# Minibinder mutations against a bacterial DUF5615 domain-containing protein

Target, a bacterial DUF5615 domain-containing protein: MEKIKLYIDEDLSDRIAVALRSKGFNVVSAHELDMRGKADKEQLAYATKHGRVLLPRNVKHFVILQREYYEKGMSHNGIVVTDYLPLKELSRRITNFLNVRQRDEIKNSLDWLQNYK

Starting minibinder: SRARAFLEGPERAFAAYARELRRRFSAGFLRELLGRFERAIDAGDEDEIRRYGEAVEHVLAFAYSR

The predicted pose of the binder on its target:
């Protein structure tokens, strides 16, 4: 049983990554990795290279990337998108996601954080 | 548009279970996206209609591959 390693997009507060790590989760953020300003495609490529699930905000852009990856036969470790959420609710839903999903369950899949109440 | 026609047509019932869609999009993701699109249409929210409708169009393009 492999735990998810999470990579949080620059559009989300790096305070979330710090808080989740204090709870024992394996989480890093674009802010902490000097990946700020990189395009969505570069963020997904980085997360993929490092065995991480990507948590970004732009649903449309990542639907487009998901299609591109499929058409090109490319793989990723999973994408879970989110809309804006207050910081407390965002932290809670990410915690729920990390507790209920395993690494193998989300490979190559696009999911939505709002489904993890 | 194609997204609107899909939402209103009989094919909607099978979208979440289509072989190609289920390999790349969780059933929960598809259900939520379509629900948001439906609610945007019901509310007449043009920005949200465009936002979710464009996303639905890309999902449909994936599913039908043409």
């Amino acid at each position: 049983m492999e735990k998810i390693k999470l990579y949080i997009d620059e559009d989300l507060s790096d305070r979330i990554a710090v808080a989740l790590r204090s709870k024992g989760f394996n989480v890093v953020s674009a802010h902490e990795l000097d990946m700020r300003g990189k395009a969505d495609k570069e963020q997904l490529a980085y997360a993929t290279k490092h065995g991480r699930v990507l948590l970004p905000r732009n649903v449309k852009h990542f639907v487009i990337l998901q299609r591109e990856y499929y058409e090109k036969g490319m793989s990723h470790n999973g994408i879970v998108v989110t809309d804006y959420l207050p910081l407390k609710e965002l932290s809670r839903r990410i915690t729920n996601f990390l507790n209920v999903r395993q690494r193998d369950e989300i490979k190559n899949s696009l999911d939505w954080l709002q489904n993890y109440k | 548009s194609r997204a609107r026609a899909f939402l209103e047509g009989p094919e909607r019932a099978f979208a979440a279970y289509a072989r190609e869609l289920r390999r790349r999009f969780s059933a929960g993701f598809l259900r939520e996206l379509l629900g948001r699109f439906e609610r945007a249409i019901d509310a007449g929210d043009e920005d949200e209609i465009r936002r979710y409708g464009e996303a639905v169009e890309h999902v449909l393009a994936f599913a039908y591959s043409r």

All structures and binding effects described here are computed predictions, not measurements.

## 1. p.Phe62Trp

With the starting minibinder as the parent sequence, what does p.Phe62Trp in helix 3 do?

Predicted affinity falls, and the mutation is dropped. Binder Phe62 rests against target Arg67 and Tyr70, whereas the mutant cannot be placed reliably on the target. The larger indole ring may be too bulky for this site, though there are no dependable new contacts to confirm it.

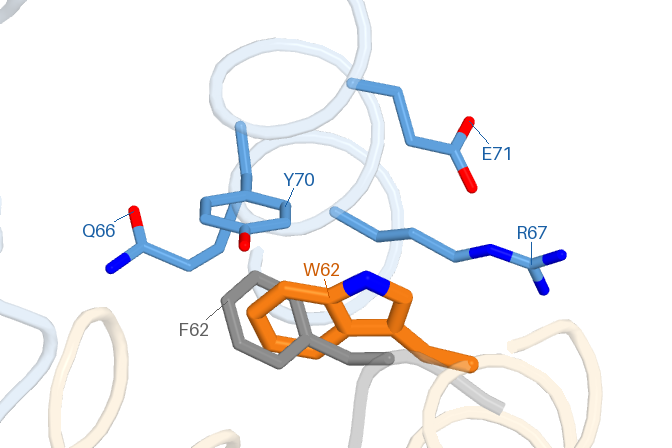
The p.Phe62Trp site, with the old side chain in gray, the new one in orange, and target Gln66, Arg67, Tyr70 and Glu71 in blue. Only one of the repeated predictions is pictured each time, with dashes for its possible hydrogen bonds; some don't hold up in repeat predictions, and the text doesn't count them.

## 2. p.Val59Ile

How does p.Val59Ile, which adds one carbon to a helix 3 side chain, fare?

Predicted affinity stays about level, so valine remains. Binder Val59 only grazes target Val63, which suggests that a similar hydrophobic residue has little to gain or lose. The mutant's own placement is too uncertain to check this.

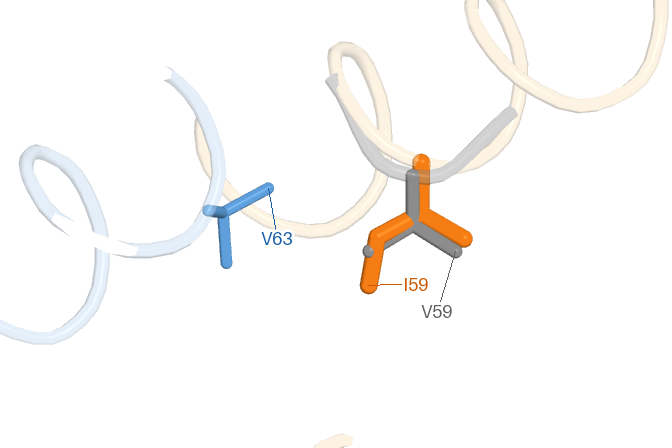
The p.Val59Ile site beside target Val63.

## 3. p.Phe25Ala

What follows when p.Phe25Ala removes a ring from the loop between helices 1 and 2?

Predicted affinity falls, and the parent sequence stands. Binder Phe25 lies against target Val63, Gln66 and Leu110, while the alanine mutant yields no trustworthy bound arrangement. A methyl group probably cannot cover the nonpolar surface that the ring covers.

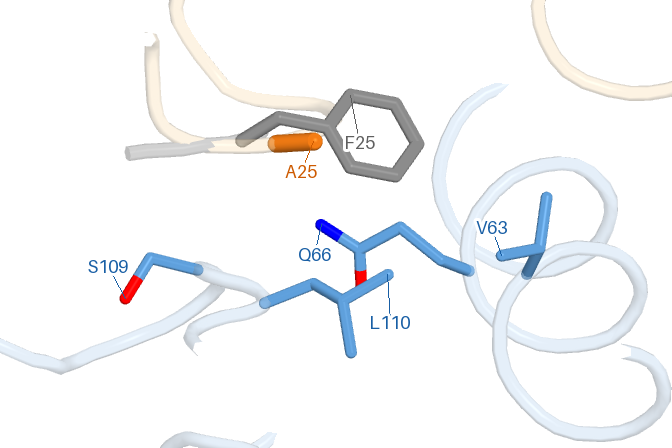
The p.Phe25Ala site with target Val63, Gln66, Ser109 and Leu110.

## 4. p.Phe62Ile

What is the effect of p.Phe62Ile, which trades the helix 3 ring for a branched aliphatic side chain?

Predicted affinity rises sharply, and this mutant becomes the parent sequence. Binder Ile62 meets target Arg67 and Tyr70 just as phenylalanine does. One turn away, binder His58 now also lies against Arg67 and hydrogen-bonds to it. The compact isoleucine may leave room for the arginine to settle against the helix.

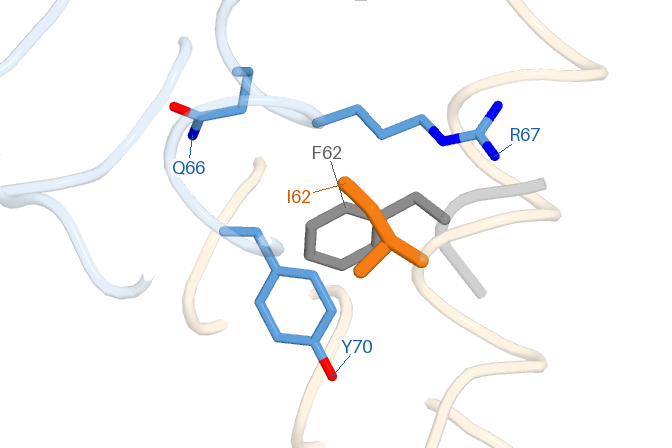
The p.Phe62Ile site with target Gln66, Arg67 and Tyr70.

## 5. p.His58Asn

Does p.His58Asn in helix 3 alter predicted affinity?

It makes little difference, and histidine is retained. Like His58, binder Asn58 contacts target Ile64 and Arg67 and forms a hydrogen bond to the arginine. Both are modestly sized polar residues able to accept such a bond, which probably lets one stand in for the other.

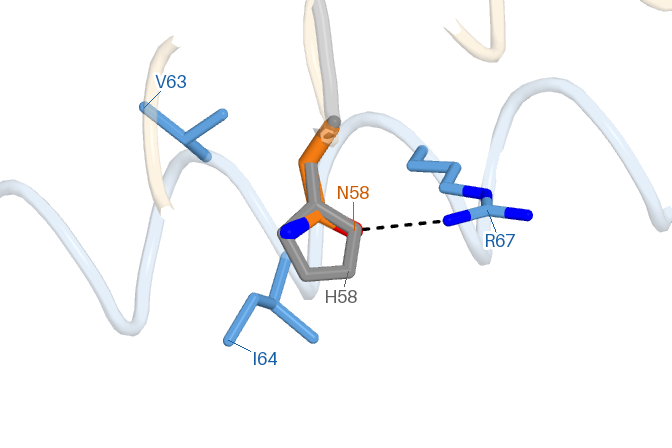
The p.His58Asn site facing target Val63, Ile64 and Arg67.

## 6. p.Phe29Lys

What happens when p.Phe29Lys puts a positive charge in helix 2?

Predicted affinity falls steeply, so phenylalanine stays. Binder Phe29 nestles among target Val59, Val63, Val81, Leu110, Asp111 and Trp112, a mostly hydrophobic patch. The mutant has no reliable position on the target. Lysine would likely give up the ring's broad packing and force a charged group to shed its water.

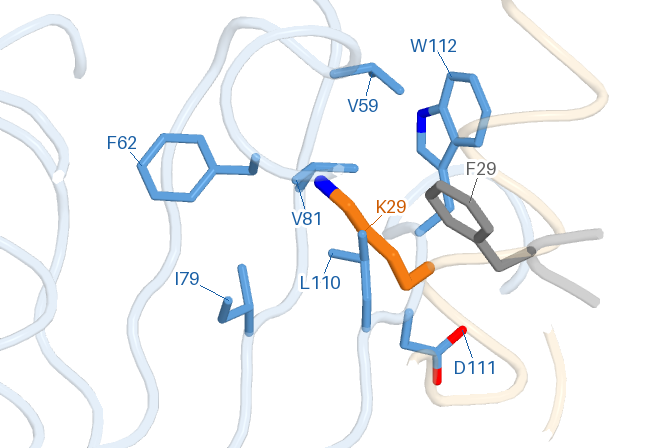
The p.Phe29Lys mutant laid onto the parent's pose, with target residues including Val59, Val81, Leu110 and Trp112.

## 7. p.Glu32Asp

How does the binder respond to p.Glu32Asp, which shortens an acidic side chain in helix 2?

There is a large fall in predicted affinity, and the mutant is set aside. Binder Glu32 leans on target Trp112, but Asp32 only brushes Trp112 and Asn115. Neighbouring binder Leu33 loses its Trp112 contact too. A carboxylate held closer to the backbone may sit poorly beside the indole and unsettle this stretch of helix.

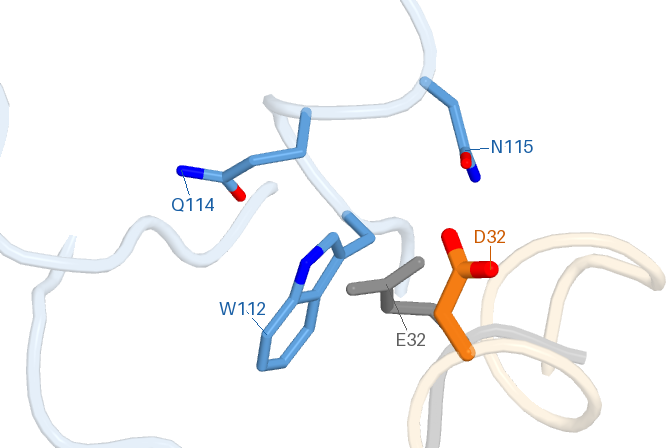
The p.Glu32Asp site with target Trp112, Gln114 and Asn115.

## 8. p.Arg24Lys

What comes of exchanging one basic residue for another with p.Arg24Lys in helix 1?

Predicted affinity falls, and arginine is kept. Binder Lys24 preserves the backbone hydrogen bonds to target Gln66 and Leu110, along with the contact with Tyr70, but no longer packs against Gln66. Since the charge is the same, the reach and flat shape of arginine's guanidinium group probably make the difference.

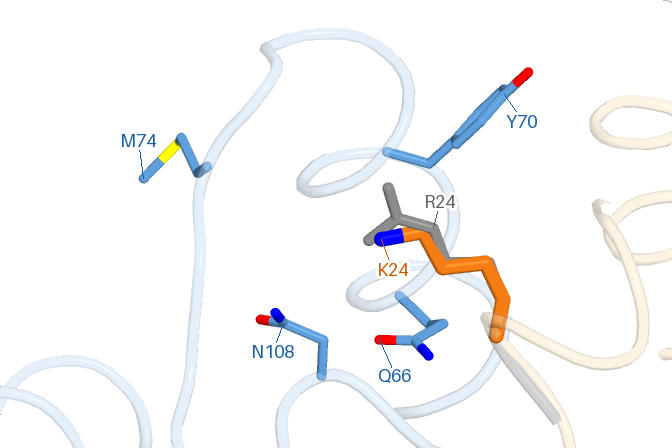
The p.Arg24Lys site among target Gln66, Tyr70, Met74 and Asn108.

## 9. p.Arg51Glu

What does the charge reversal p.Arg51Glu do in helix 3?

Predicted affinity rises, and the parent sequence now carries p.Arg51Glu+p.Phe62Ile. Binder Arg51 scarcely reaches target Lys60, whereas Glu51 lies against it and forms a salt bridge. Replacing a like charge with an opposite one near this lysine is the likely benefit.

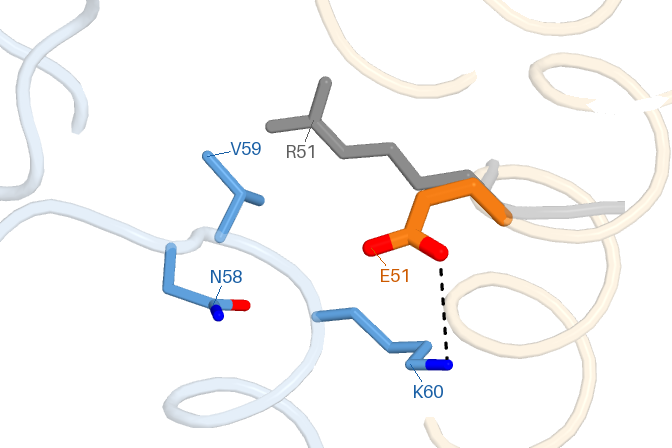
The p.Arg51Glu site near target Asn58, Val59 and Lys60.

## 10. p.Ala61Glu

How does adding an acid further along helix 3, with p.Ala61Glu, turn out?

Predicted affinity hardly moves, and alanine stays. Binder Ala61 and Glu61 both touch target Arg67, but the glutamate makes no salt bridge with it. An opposite charge nearby seems to be insufficient without the geometry to pair.

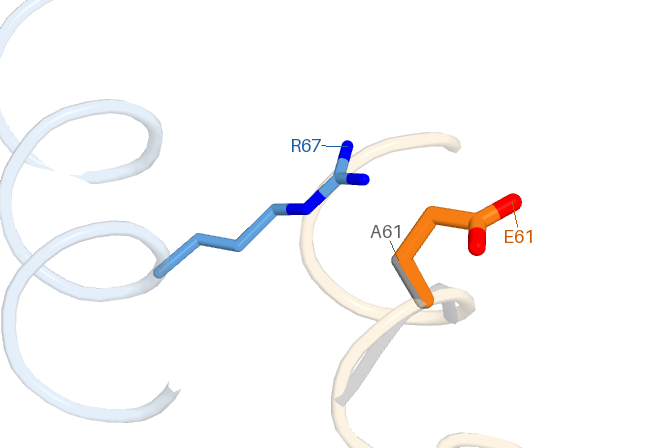
The p.Ala61Glu site beside target Arg67.

## 11. p.Gly28Glu

What results when p.Gly28Glu adds a side chain early in helix 2?

A fall in predicted affinity leaves the parent sequence unchanged. Binder Gly28 makes only a glancing contact with target Asn115, while Glu28 packs against it. That added contact does not explain the loss.

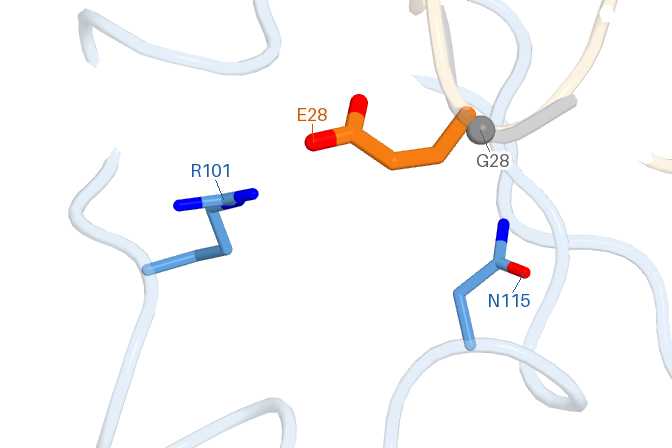
The p.Gly28Glu site with target Arg101 and Asn115.

## 12. p.His58Tyr

How does p.His58Tyr, a swap of one ring for another in helix 3, compare with the parent sequence?

Predicted affinity falls a long way, so histidine remains. Binder Tyr58 still contacts target Ile64 and Arg67 but lacks the hydrogen bond to Arg67 that histidine and asparagine both make. The salt bridge from binder Glu51 to target Lys60 also disappears. The longer tyrosine may misplace its polar group and nudge the helix.

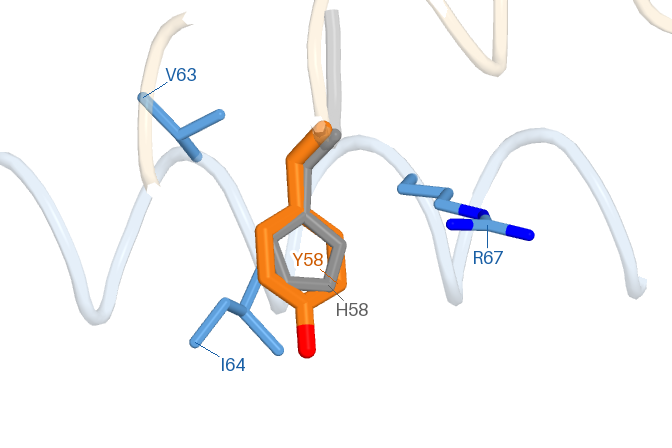
The p.His58Tyr site facing target Val63, Ile64 and Arg67.

## 13. p.Glu20Lys

What does the charge reversal p.Glu20Lys do in helix 1?

Predicted affinity rises greatly, and the mutation joins the parent sequence. Binder Glu20 rests on target Tyr70, which Lys20 merely skims. The new contacts appear one turn away, where binder Arg24 gains hydrogen bonds to target Gln66 and the Met74 backbone and packs against Asn108. Removing the nearby acid may free Arg24 to engage the target. This comes despite lost contacts between binder Phe25 and target Val63, and between binder Ala55 and target Lys60.

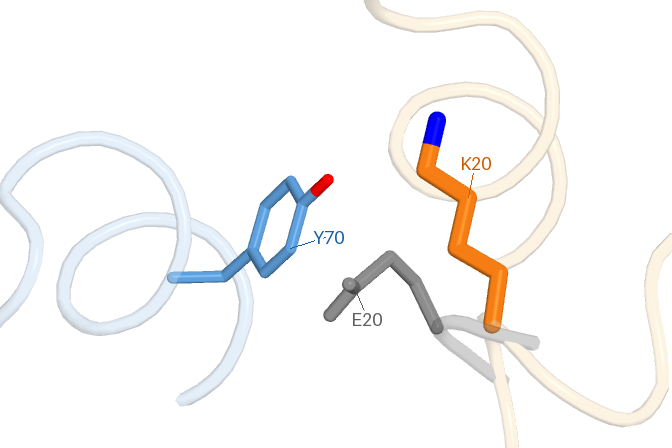
The p.Glu20Lys site beside target Tyr70.

## 14. p.Ile62Met

What happens when p.Ile62Met gives this helix 3 position an unbranched side chain?

Predicted affinity falls, and isoleucine is retained. Binder Met62 still meets target Arg67 and Tyr70, and binder Phe25 and Ala55 regain their contacts with target Val63 and Lys60. However, binder Arg24 loses a hydrogen bond to target Gln66, binder Ser26 loses its backbone bond to target Ser109, and binder Ala61 leaves Arg67. Flexible methionine may seat the binder less precisely than isoleucine does.

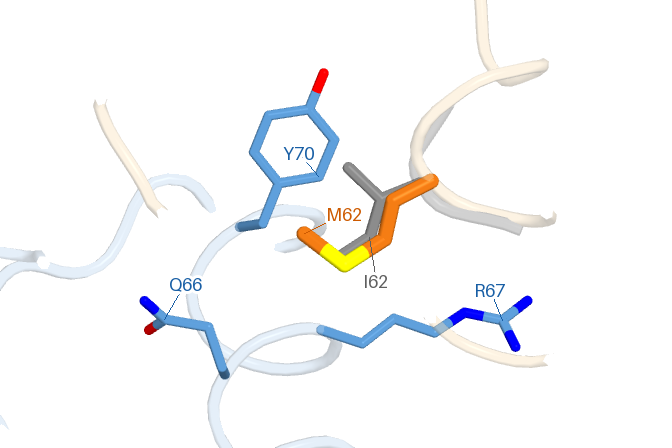
The p.Ile62Met site with target Gln66, Arg67 and Tyr70.

## 15. p.Leu33Lys

What is the effect of p.Leu33Lys in helix 2?

Predicted affinity falls heavily, and the mutation is not kept. Binder Leu33 lies against target Trp112, while the lysine mutant gives no dependable model of the complex. A charged, flexible side chain is probably a poor substitute for leucine's nonpolar surface against the indole.

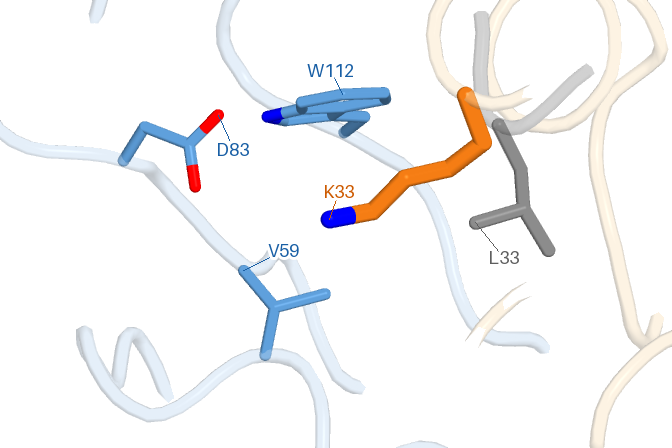
The p.Leu33Lys site with target Val59, Asp83 and Trp112.

## 16. p.Glu32Ser

How does p.Glu32Ser, which places a small neutral residue in helix 2, fare?

Predicted affinity is essentially unchanged, so glutamate stays. Binder Glu32 contacts target Trp112 and Gln114. Ser32 keeps the Trp112 contact and hydrogen-bonds to target Asn115, while binder Tyr52 also comes to rest on Trp112. Neither length nor negative charge appears essential here, which suggests that aspartate's problem is where it holds its charge.

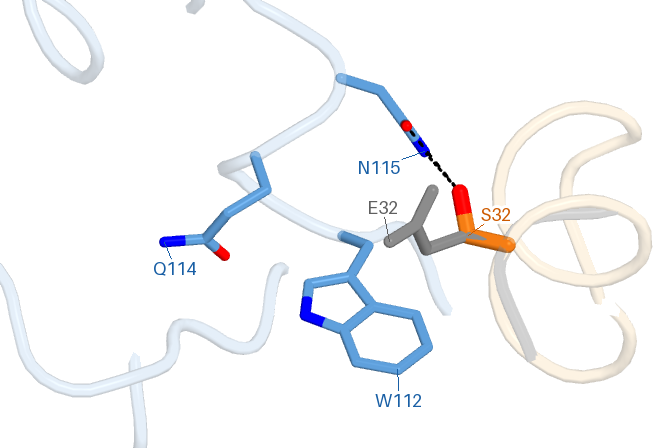
The p.Glu32Ser site with target Trp112, Gln114 and Asn115.

## 17. p.Leu33Arg

What follows when p.Leu33Arg brings a guanidinium group to helix 2?

Predicted affinity falls sharply, and leucine remains. Binder Leu33 packs against target Trp112, but the mutant's placement is too uncertain to assign contacts. Although arginine can stack on aromatic rings, its result matches lysine's, suggesting that this position needs a nonpolar side chain.

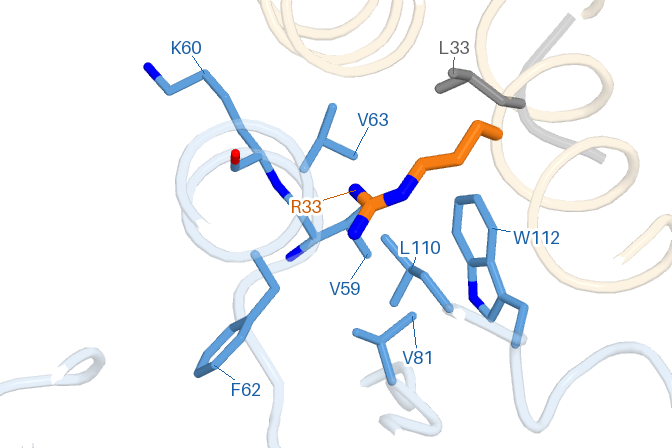
The p.Leu33Arg mutant laid onto the parent's pose, with target residues including Val59, Lys60, Val63 and Trp112.

## The overall best design

The best design carries p.Glu20Lys+p.Arg51Glu+p.Phe62Ile. Its predicted affinity is far above that of the starting minibinder, and its interface is modelled with confidence.

Final minibinder: SRARAFLEGPERAFAAYARKLRRRFSAGFLRELLGRFERAIDAGDEDEIREYGEAVEHVLAIAYSR

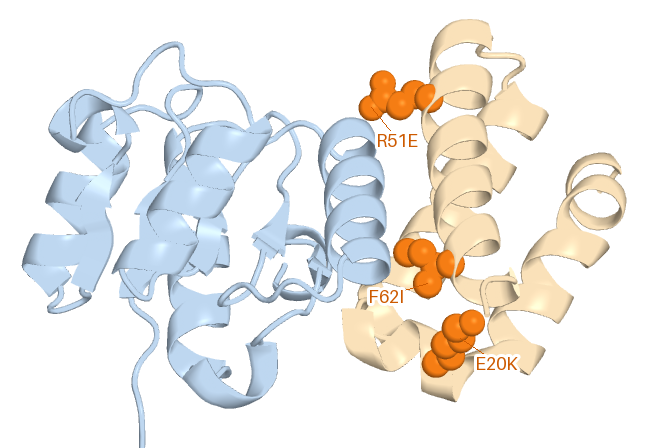
The whole final complex, with the target in pale blue, the binder in pale orange, and side chains that differ from the start as orange spheres.

## What this target wants from a binder

The predictions favor a hydrophobic core to the interface. Binder Phe29 covers the patch around target Val59, Val63, Leu110 and Trp112, binder Leu33 lies on Trp112, and binder Phe25 meets target Gln66 and Leu110. In helix 3, binder position 62 does best with compact, branched isoleucine against target Arg67 and Tyr70.

Around this core, they favor well-placed polar groups. Binder Arg24 and Ser26 pair with the backbone of target Leu110, and the arginine makes more contacts when binder position 20 is lysine instead of glutamate. Binder position 58 suits histidine or asparagine, either of which hydrogen-bonds to target Arg67. Target Lys60 appears to prefer acidic neighbours: binder Glu51 and Glu54 both touch it in the final model, though only Glu54 forms a salt bridge there.

On the binder, the predictions argue most strongly against positive charge at positions 29 and 33, aspartate at 32 and tyrosine at 58. They also disfavor lysine at 24, alanine at 25, glutamate at 28, and aromatic rings or methionine at 62.